# Designing an antibody Fv against an ArsR-family transcription regulator from Lactobacillaceae

Target sequence: MENEMDHEMIVKRLAELMPPTDELSRITAIFKALGDPTRARIIYALAVSKLSVGELATGLALTQSNVSHQLTVLKQLKLVVGTRNGRNVHYQLADKHIISIFQQVAAHAEEADN

Starting Fv, numbered sequentially along each chain: VH: DVQLQESGPSLVKPSQTLSLTCSVTGDDVSMYQVSWIRKFPGNRLEYMGFVLAFGTIAYNPSLKSRISITRDTSKNQYYLDLNSVTTEDTATYYCANGPLEYWGQGTLVTVSA VL: DIVLTQSPATLSVTPGNSVSLSCRASQSVGQLLHWYQQKSHESPRLLIKYVKFLDSGIPSRFSGSGSGTDFTLSINSVETEDFGMYFCQQVFQRHSTFGGGTKLEIK

The two are predicted to dock like this:
């Protein structure tokens, strides 16, 4: 039937192309964090402007404790950064990569949207 | 941190297309929303439309048949086209970034024969 | 459209006194309302986000209150630099709208 050696070569090549397990775990943790509806809404809000916890809570109709918790998750994954501005910490998206991810996902979703 | 500047003609004839450019400088300017707002004689402000960082565009419904907002992220430029203008489109045109925290200086466009 | 009605249209005040400017929405906008100042020959300046959060660099004599349909911008002890136009903006709908403005002028 199938050649055992050919199958083993294919499997070996796939394994050599995989990122190390710890890198893959970091990648999947980022996607898991971005897949949450509340965190996605926070990311969209931060694509409008830099915002404090209070401003995010008011703008999204969420509690401050909920927003603070969600920002801690995003910050730990380096998806957002906080900067002190007067009496408050203002948050912003860490870099353009997050914008690009959402741009591509939004474009894909719109193609299926009919 | 962010600076915006509108550019384009100061005089446009009726029935022509008004075309303006907003040039944005500063850190990661493509990461934030850009909006177009105009101020009529008599101090009335009108929100014309916006483009989100993620590419979504939305227009004022009263302008939807005549307005186009586009961008070129490689140049950090945002464009406003308003078709079929009349003297009622005479206004100072602004672009703004964020929750309208950073505004350009504005450019007066007069529509006159 | 959500209509924002600002009153009074003009408010005359002696520096040192306090004032309140009103913005009323034609339907509830929750707390999704911003305030702007515009002086002659200048671009608008964001003062307050979401009813009550002062923008960076705005003096503490400015404050805001309200929810739903009735909103107030308060200026405690008006200074000469505060004269100009004041606008409210709703950000509840995707199509945002501005109020007609209140002119604050010296008495």
């Amino acid at each position: 039937m199938e050649n055992e050696m050919d199958h083993e070569m294919i499997v070996k090549r796939l394994a050599e192309l995989m990122p190390p397990t710890d890198e893959l775990s970091r990648i999947t943790a980022i996607f898991k964090a971005l897949g949450d509806p509340t965190r996605a809404r926070i990311i969209y809000a931060l694509a409008v402007s830099k915002l404090s916890v209070g401003e995010l809570a008011t703008g999204l109709a969420l509690t401050q404790s909920n927003v603070s918790h969600q920002l801690t998750v995003l910050k730990q994954l380096k998806l957002v950064v906080g900067t002190r501005n007067g009496r408050n910490v203002h948050y912003q998206l860490a870099d353009k990569h997050i914008i690009s991810i959402f741009q591509q996902v939004a474009a894909h979703a719109e193609e299926a949207d009919n | 941190d962010v600076q915006l500047q509108e550019s384009g003609p100061s005089l446009v004839k009726p029935s022509q297309t008004l075309s303006l450019t907003c040039s944005v400088t500063g850190d990661d300017v493509s990461m934030y929303q850009v909006s177009w707002i105009r101020k009529f004689p008599g101090n009335r402000l009108e929100y014309m439309g916006f483009v989100l960082a993620f590419g979504t565009i939305a227009y004022n419904p009263s302008l939807k048949s005549r307005i186009s907002i586009t961008r070129d992220t490689s140049k950090n430029q945002y464009y406003l086209d308003l078709n079929s203008v009349t003297t009622e489109d005479t206004a100072t045109y602004y672009c703004a970034n964020g929750p309208l925290e950073y505004w350009g200086q504005g450019t007066l466009v007069t529509v006159s024969a | 459209d959500i209509v924002l009605t600002q009153s009074p249209a003009t408010l005359s005040v002696t520096p040192g006194n306090s004032v309140s400017l009103s913005c009323r929405a034609s339907q509830s906008v929750g707390q999704l309302l911003h305030w702007y100042q515009q002086k002659s020959h200048e671009s608008p300046r964001l003062l307050i986000k979401y009813v009550k959060f002062l923008d960076s660099g705005i003096p503490s004599r400015f404050s805001g209150s309200g929810s739903g349909t009735d909103f107030t911008l308060s200026i405690n002890s008006v200074e000469t630099e505060d004269f100009g136009m004041y606008f409210c903006q709703q950000v509840f709908q995707r199509h945002s709208t501005f109020g007609g403005g209140t002119k604050l002028e010296i008495k």

All structures and outcomes here come from computational prediction, and none was measured in an experiment.

## Heavy M31W + Y32N

Heavy M31W + Y32N, in CDR-H1, was predicted to bind more weakly than the starting sequence, which remained the parent. Met31 had packed against target Leu93, Asp95, Lys96 and Ile99, and Tyr32 against target Val48, Ser49 and Lys50. Neither replacement kept a steady contact. Tryptophan may have been too bulky and asparagine too short, but their effects could not be separated.

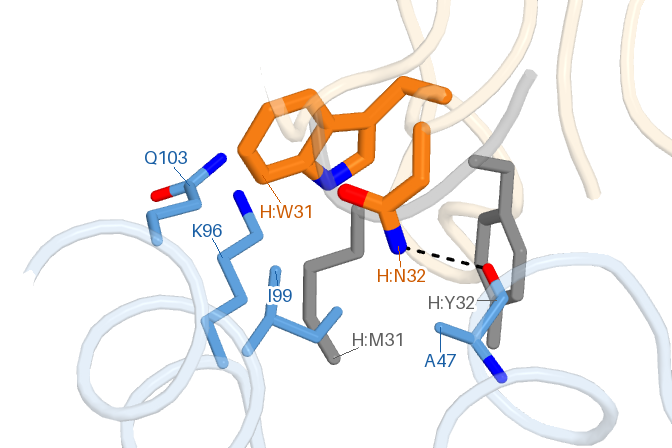
Heavy M31W + Y32N near target Ala47, Lys96, Ile99 and Gln103, with the old binder overlaid on the new pose (old side chains gray, new ones orange, target residues blue). Throughout, dashed lines are the polar contacts of just the one model drawn; the text counts only contacts that most of the models share.

## Heavy M31K

Heavy M31K alone gave a predicted loss and was dropped. The complex could not be modelled confidently, so the lysine's contacts were unknown. Plausibly, a positive charge was a poor substitute for neutral methionine beside target Lys96 and the hydrophobic Leu93 and Ile99.

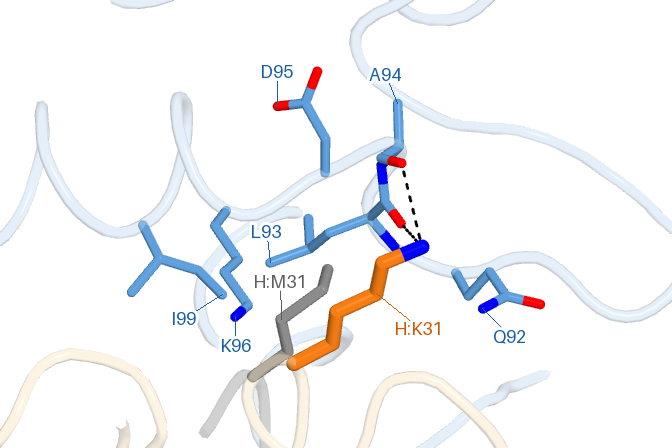
Heavy M31K with target Gln92 through Lys96 and Ile99.

## Heavy Y32F + G98R

Heavy Y32F + G98R was computed to be strongly unfavorable and was discarded. No reliable binding arrangement emerged. Gly98, in CDR-H3, had only grazed target Val48 and Ser49, where Tyr32 also packed. Arginine may have crowded that spot, although removing the tyrosine hydroxyl could also have mattered.

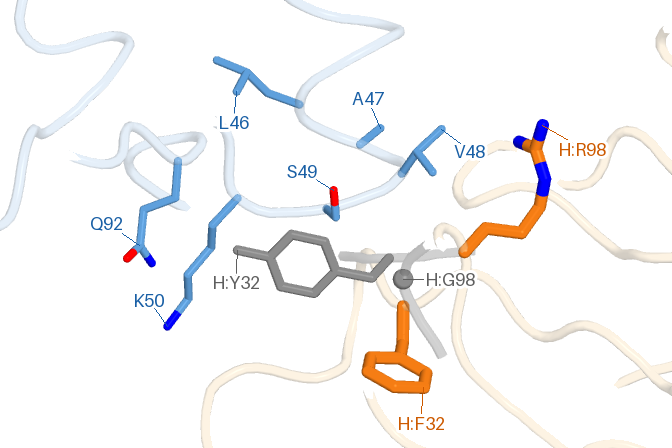
Heavy Y32F + G98R overlaid on the earlier design's pose, with target Leu46 through Lys50 and Gln92.

## Light Q31H

Light Q31H, in CDR-L1, left predicted binding about the same and was not adopted. Histidine rested against target Thr58 as glutamine had, suggesting that either polar side chain could serve. Elsewhere, heavy Ser30 gained a hydrogen bond to target Lys96.

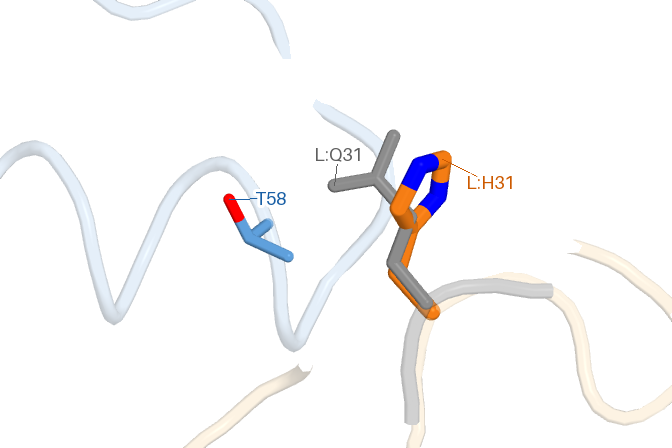
Light Q31H beside target Thr58.

## Heavy G55L

Heavy G55L, in CDR-H2, was computed to be roughly neutral, so the parent sequence stood. Glycine had lain at the fringe of target Gln103, and leucine found no lasting partner. Added hydrophobic bulk apparently offered little when it did not reach the target.

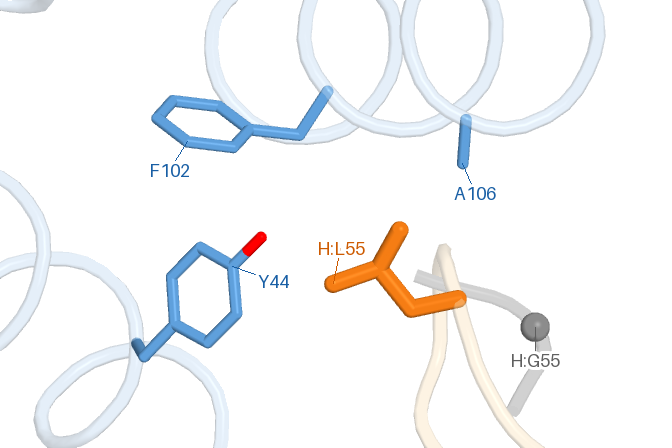
Heavy G55L with target Tyr44, Phe102 and Ala106.

## Heavy P99L

Heavy P99L, in CDR-H3, produced a large predicted gain and became the parent sequence. Proline had packed against target Ser49, whereas leucine covered both Ser49 and Val48. Hydrogen bonds also appeared from heavy Glu101 to target Ser49 and from heavy Ser30 to target Lys96. Leucine's longer hydrophobic side chain probably fitted this patch better, and releasing proline's backbone constraint may have helped the loop settle.

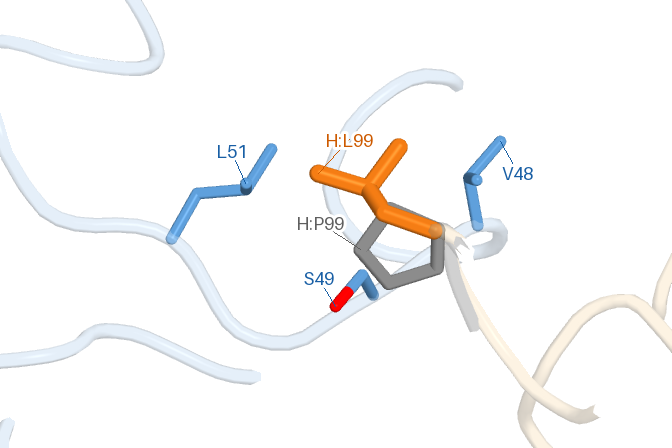
Heavy P99L with target Val48, Ser49 and Leu51.

## Heavy S30D + light Y50N

Heavy S30D + light Y50N was predicted to bind much more weakly and was set aside. In CDR-H1, Asp30 replaced serine's hydrogen bond to target Lys96 with packing and a salt bridge. In CDR-L2, Tyr50 had covered target Glu55, Thr58 and Gly59, but asparagine reached only Thr58. The lost ring surface may have outweighed the new charge pair, though neither mutation was tested alone.

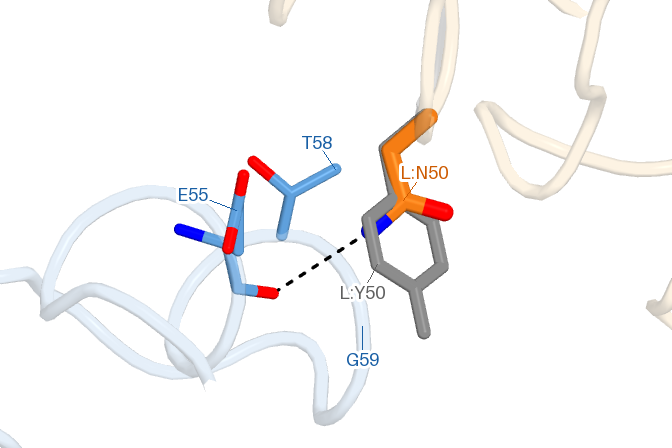
Light Y50N with target Glu55, Thr58 and Gly59.

## Heavy E101I

Heavy E101I, in CDR-H3, was computed to be unfavorable and was not kept. Glutamate had hydrogen-bonded to target Ser49, which isoleucine merely brushed. Heavy Met31 also lost target Ile99, and heavy Ala53 lost target Ala47. A new hydrogen bond from light Ser56 to target Asn85 did not compensate. Position 101 seemed to need a polar partner for the serine hydroxyl.

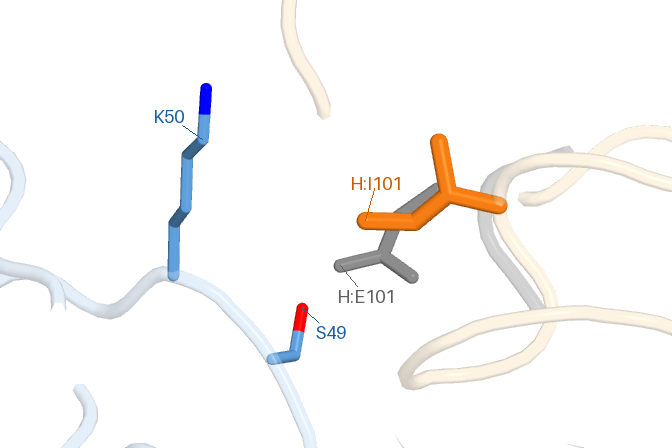
Heavy E101I near target Ser49 and Lys50.

## Heavy D28S + A53I

A large predicted loss followed heavy D28S + A53I, leaving the parent sequence unchanged. Position 28, in CDR-H1, switched its hydrogen bond from target Gln92 to Lys96. Position 53, in CDR-H2, kept target Ile99 but traded Ala47 for Gln103. The binder shifted, and heavy Met31 lost target Leu93 and Asp95. Isoleucine may have wedged open a space suited to alanine, but the missing aspartate could share the blame.

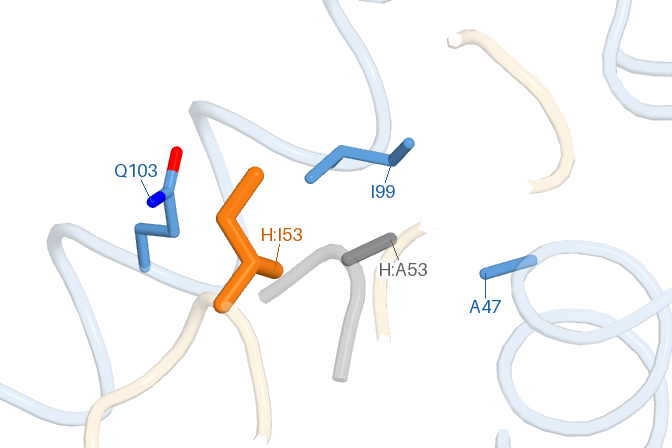
Heavy A53I with target Ala47, Ile99 and Gln103.

## Light Y50H

Light Y50H was predicted to bind more weakly and was dropped. Histidine hydrogen-bonded to the backbone of target Glu55 and retained Thr58, but gave up tyrosine's packing on Glu55 and Gly59. Heavy Asp28 also gained a salt bridge to target Lys50. Broad coverage of this helix appeared to matter more than the added polar contacts.

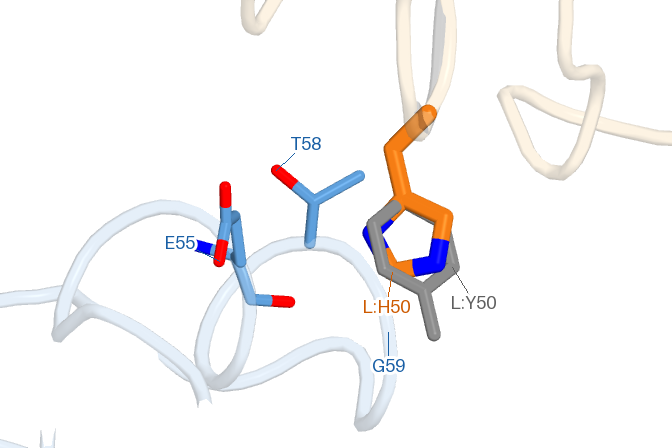
Light Y50H with target Glu55, Thr58 and Gly59.

## Light F53L

Light F53L, in CDR-L2, brought a predicted loss and was not retained. Phenylalanine had lain across target Gly54 and Glu55, while leucine held only Glu55. Heavy Leu99 also lost target Val48 and Ser49, although heavy Asp27 and Asp28 gained salt bridges to target Lys50 and Lys96, respectively. Glycine leaves the helix backbone exposed, and a flat ring probably covered it better than a branched side chain.

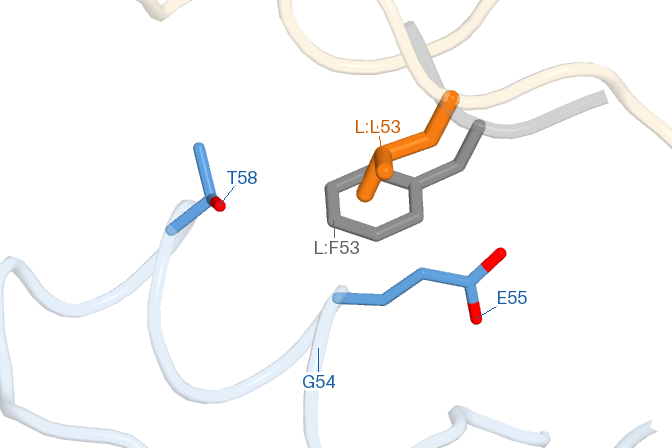
Light F53L with target Gly54, Glu55 and Thr58.

## Light F53T

Light F53T was computed to be strongly unfavorable, and the parent sequence kept its phenylalanine. Threonine lost target Gly54 and scarcely reached Glu55, while heavy Leu99 came away from target Val48. The order of phenylalanine, then leucine, then threonine suggested that the site rewarded a large nonpolar surface.

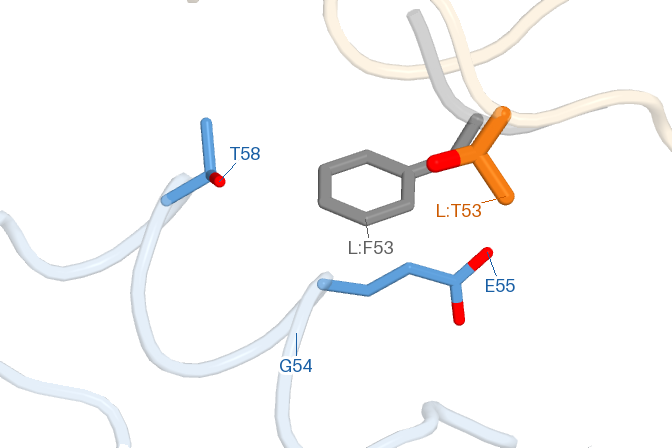
Light F53T with target Gly54, Glu55 and Thr58.

## Heavy D28N + F54Y

Heavy D28N + F54Y was predicted to bind far more weakly and was discarded. Asn28 lost aspartate's hydrogen bond to target Gln92. Phe54, in CDR-H2, had nestled among target Ile43, Tyr44, Ala47, Ile99 and Phe102. Tyrosine kept only Tyr44 of these and met Gln103 and Ala106 instead. Its hydroxyl may have suited the hydrophobic pocket poorly, although the design did not isolate that effect.

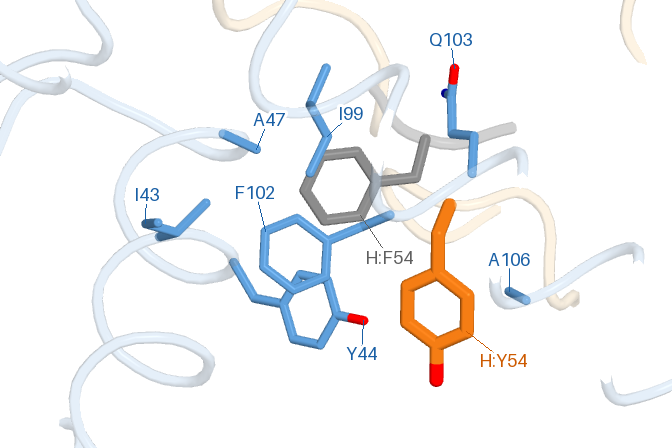
Heavy F54Y with target Ile43, Tyr44, Ala47, Ile99, Phe102, Gln103 and Ala106.

## Heavy L52F + light R94N

Heavy L52F + light R94N was predicted to bind more tightly, and both mutations entered the parent sequence. Leu52, in CDR-H2, had only skimmed target Val48, whereas phenylalanine packed against Tyr44, Ala47 and Val48. Light position 94, in CDR-L3, had no steady contact before or after. The new ring packing was the likelier cause, though unproven, and the gain came despite heavy Ser30 losing its hydrogen bond to target Lys96.

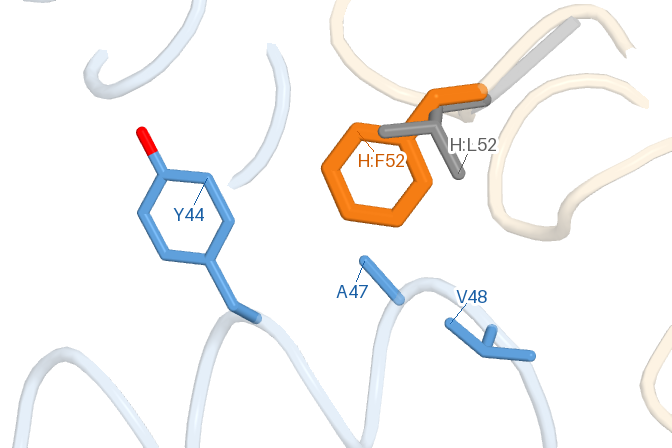
Heavy L52F with target Tyr44, Ala47 and Val48.

## Heavy G98P + L99S

Heavy G98P + L99S led to a large predicted loss and was not carried forward. Pro98 gained packing on target Val48, but Ser99 hardly reached the Val48 and Ser49 that leucine had covered. Heavy Met31 also lost target Leu93, Asp95 and Lys96. The result agreed with a need for hydrophobic bulk at position 99, although proline might also have distorted CDR-H3.

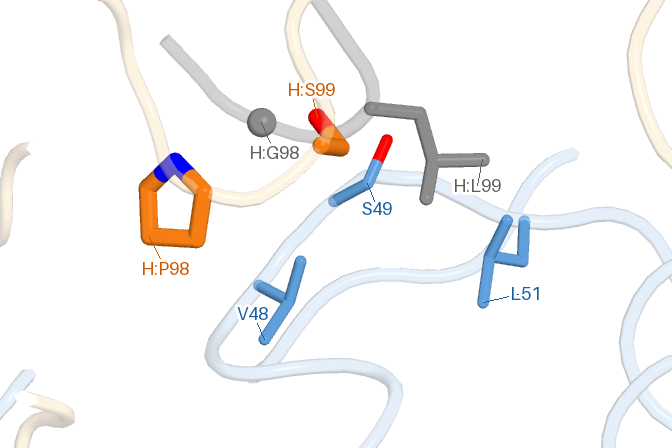
Heavy G98P + L99S with target Val48, Ser49 and Leu51.

## Light Y50I

Light Y50I was computed to be unfavorable, so tyrosine stayed. Isoleucine packed against the same target residues, Glu55, Thr58 and Gly59, and the contacts gained and lost elsewhere offered no clear explanation. Taken with asparagine and histidine, it suggested a preference for tyrosine's broad ring.

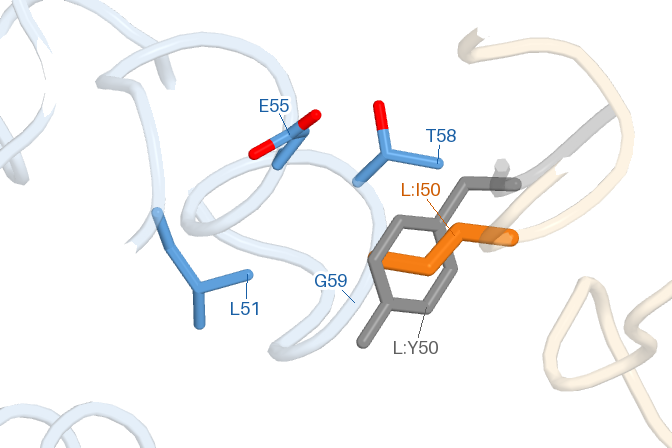
Light Y50I with target Leu51, Glu55, Thr58 and Gly59.

## Heavy Y32K + light F53S

Heavy Y32K + light F53S was predicted to bind much more weakly and was dropped. The complex was too uncertain to assign contacts. The mutations removed one ring from target Val48, Ser49 and Lys50 and another from target Gly54 and Glu55. Serine continued the trend of smaller residues faring poorly at light position 53, and heavy Lys32 may also have been repelled by target Lys50.

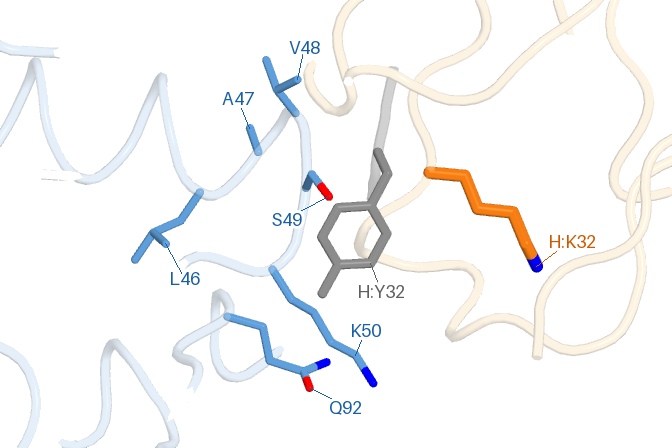
Heavy Y32K with target Leu46 through Lys50 and Gln92.

## Heavy V34S + F54L

Heavy V34S + F54L gave a predicted gain and became the parent sequence. Position 34, in CDR-H1, made no steady target contact in either form. Leu54 kept phenylalanine's packing on target Tyr44, Ile99 and Phe102, lost Ala47, and added packing and a backbone hydrogen bond with Gln103. Heavy Gln33 gained a backbone-to-backbone hydrogen bond with target Val48, and heavy Leu99 exchanged target Val48 for Leu51. Leucine may have seated CDR-H2 better, or serine may have indirectly adjusted CDR-H1.

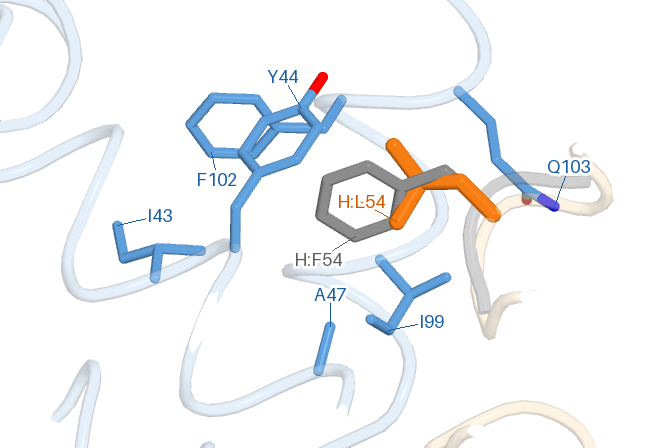
Heavy F54L with target Ile43, Tyr44, Ala47, Ile99, Phe102 and Gln103.

## The final design and the target's preferences

The best design carried heavy V34S + L52F + F54L + P99L and light R94N. It had a confidently modelled interface and was predicted to bind much more tightly than the starting Fv.

Final sequence: VH: DVQLQESGPSLVKPSQTLSLTCSVTGDDVSMYQSSWIRKFPGNRLEYMGFVFALGTIAYNPSLKSRISITRDTSKNQYYLDLNSVTTEDTATYYCANGLLEYWGQGTLVTVSA VL: DIVLTQSPATLSVTPGNSVSLSCRASQSVGQLLHWYQQKSHESPRLLIKYVKFLDSGIPSRFSGSGSGTDFTLSINSVETEDFGMYFCQQVFQNHSTFGGGTKLEIK

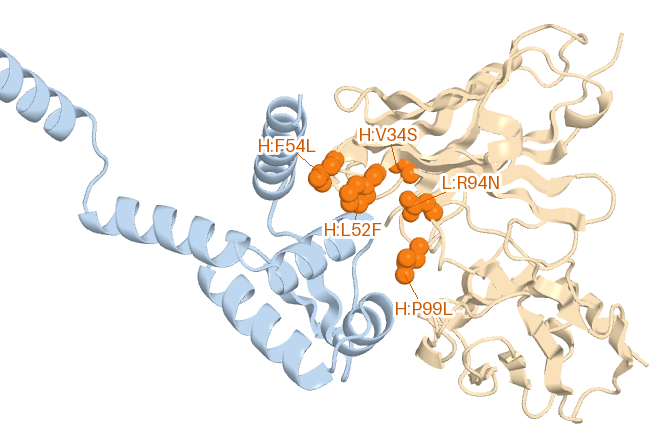
The whole final complex, with the target pale blue, the binder pale orange and side chains that differ from the start as orange spheres.

The predictions favored nonpolar coverage of target Tyr44, Ala47, Val48, Ile99 and Phe102, supplied by heavy Phe52, a small Ala53 and Leu54. Along target residues 47 to 51, they favored heavy Tyr32, the backbone hydrogen bonds of Gln33, a hydrophobic Leu99 and a hydrogen-bonding Glu101. P99L was the only gain traceable to one mutation.

Flexible, neutral heavy Met31 suited the surface around target Leu93, Asp95 and Lys96. On the target helix spanning Gly54 to Gly59, the models preferred the broad rings of light Tyr50 and Phe53. Salt bridges accompanied this packing, from heavy Asp27 to target Lys50, heavy Asp28 to target Lys96, and light framework Lys49 to target Glu55.

The predictions argued against shrinking either light-chain ring, placing lysine at heavy position 31 or making heavy position 101 hydrophobic. Less certainly, because the mutations came in pairs, they disfavored replacing heavy Asp28, Tyr32 or Gly98, enlarging heavy Ala53, and adding a hydroxyl at heavy position 54 or 99. New hydrogen bonds and salt bridges did not rescue designs that gave up well-fitted packing.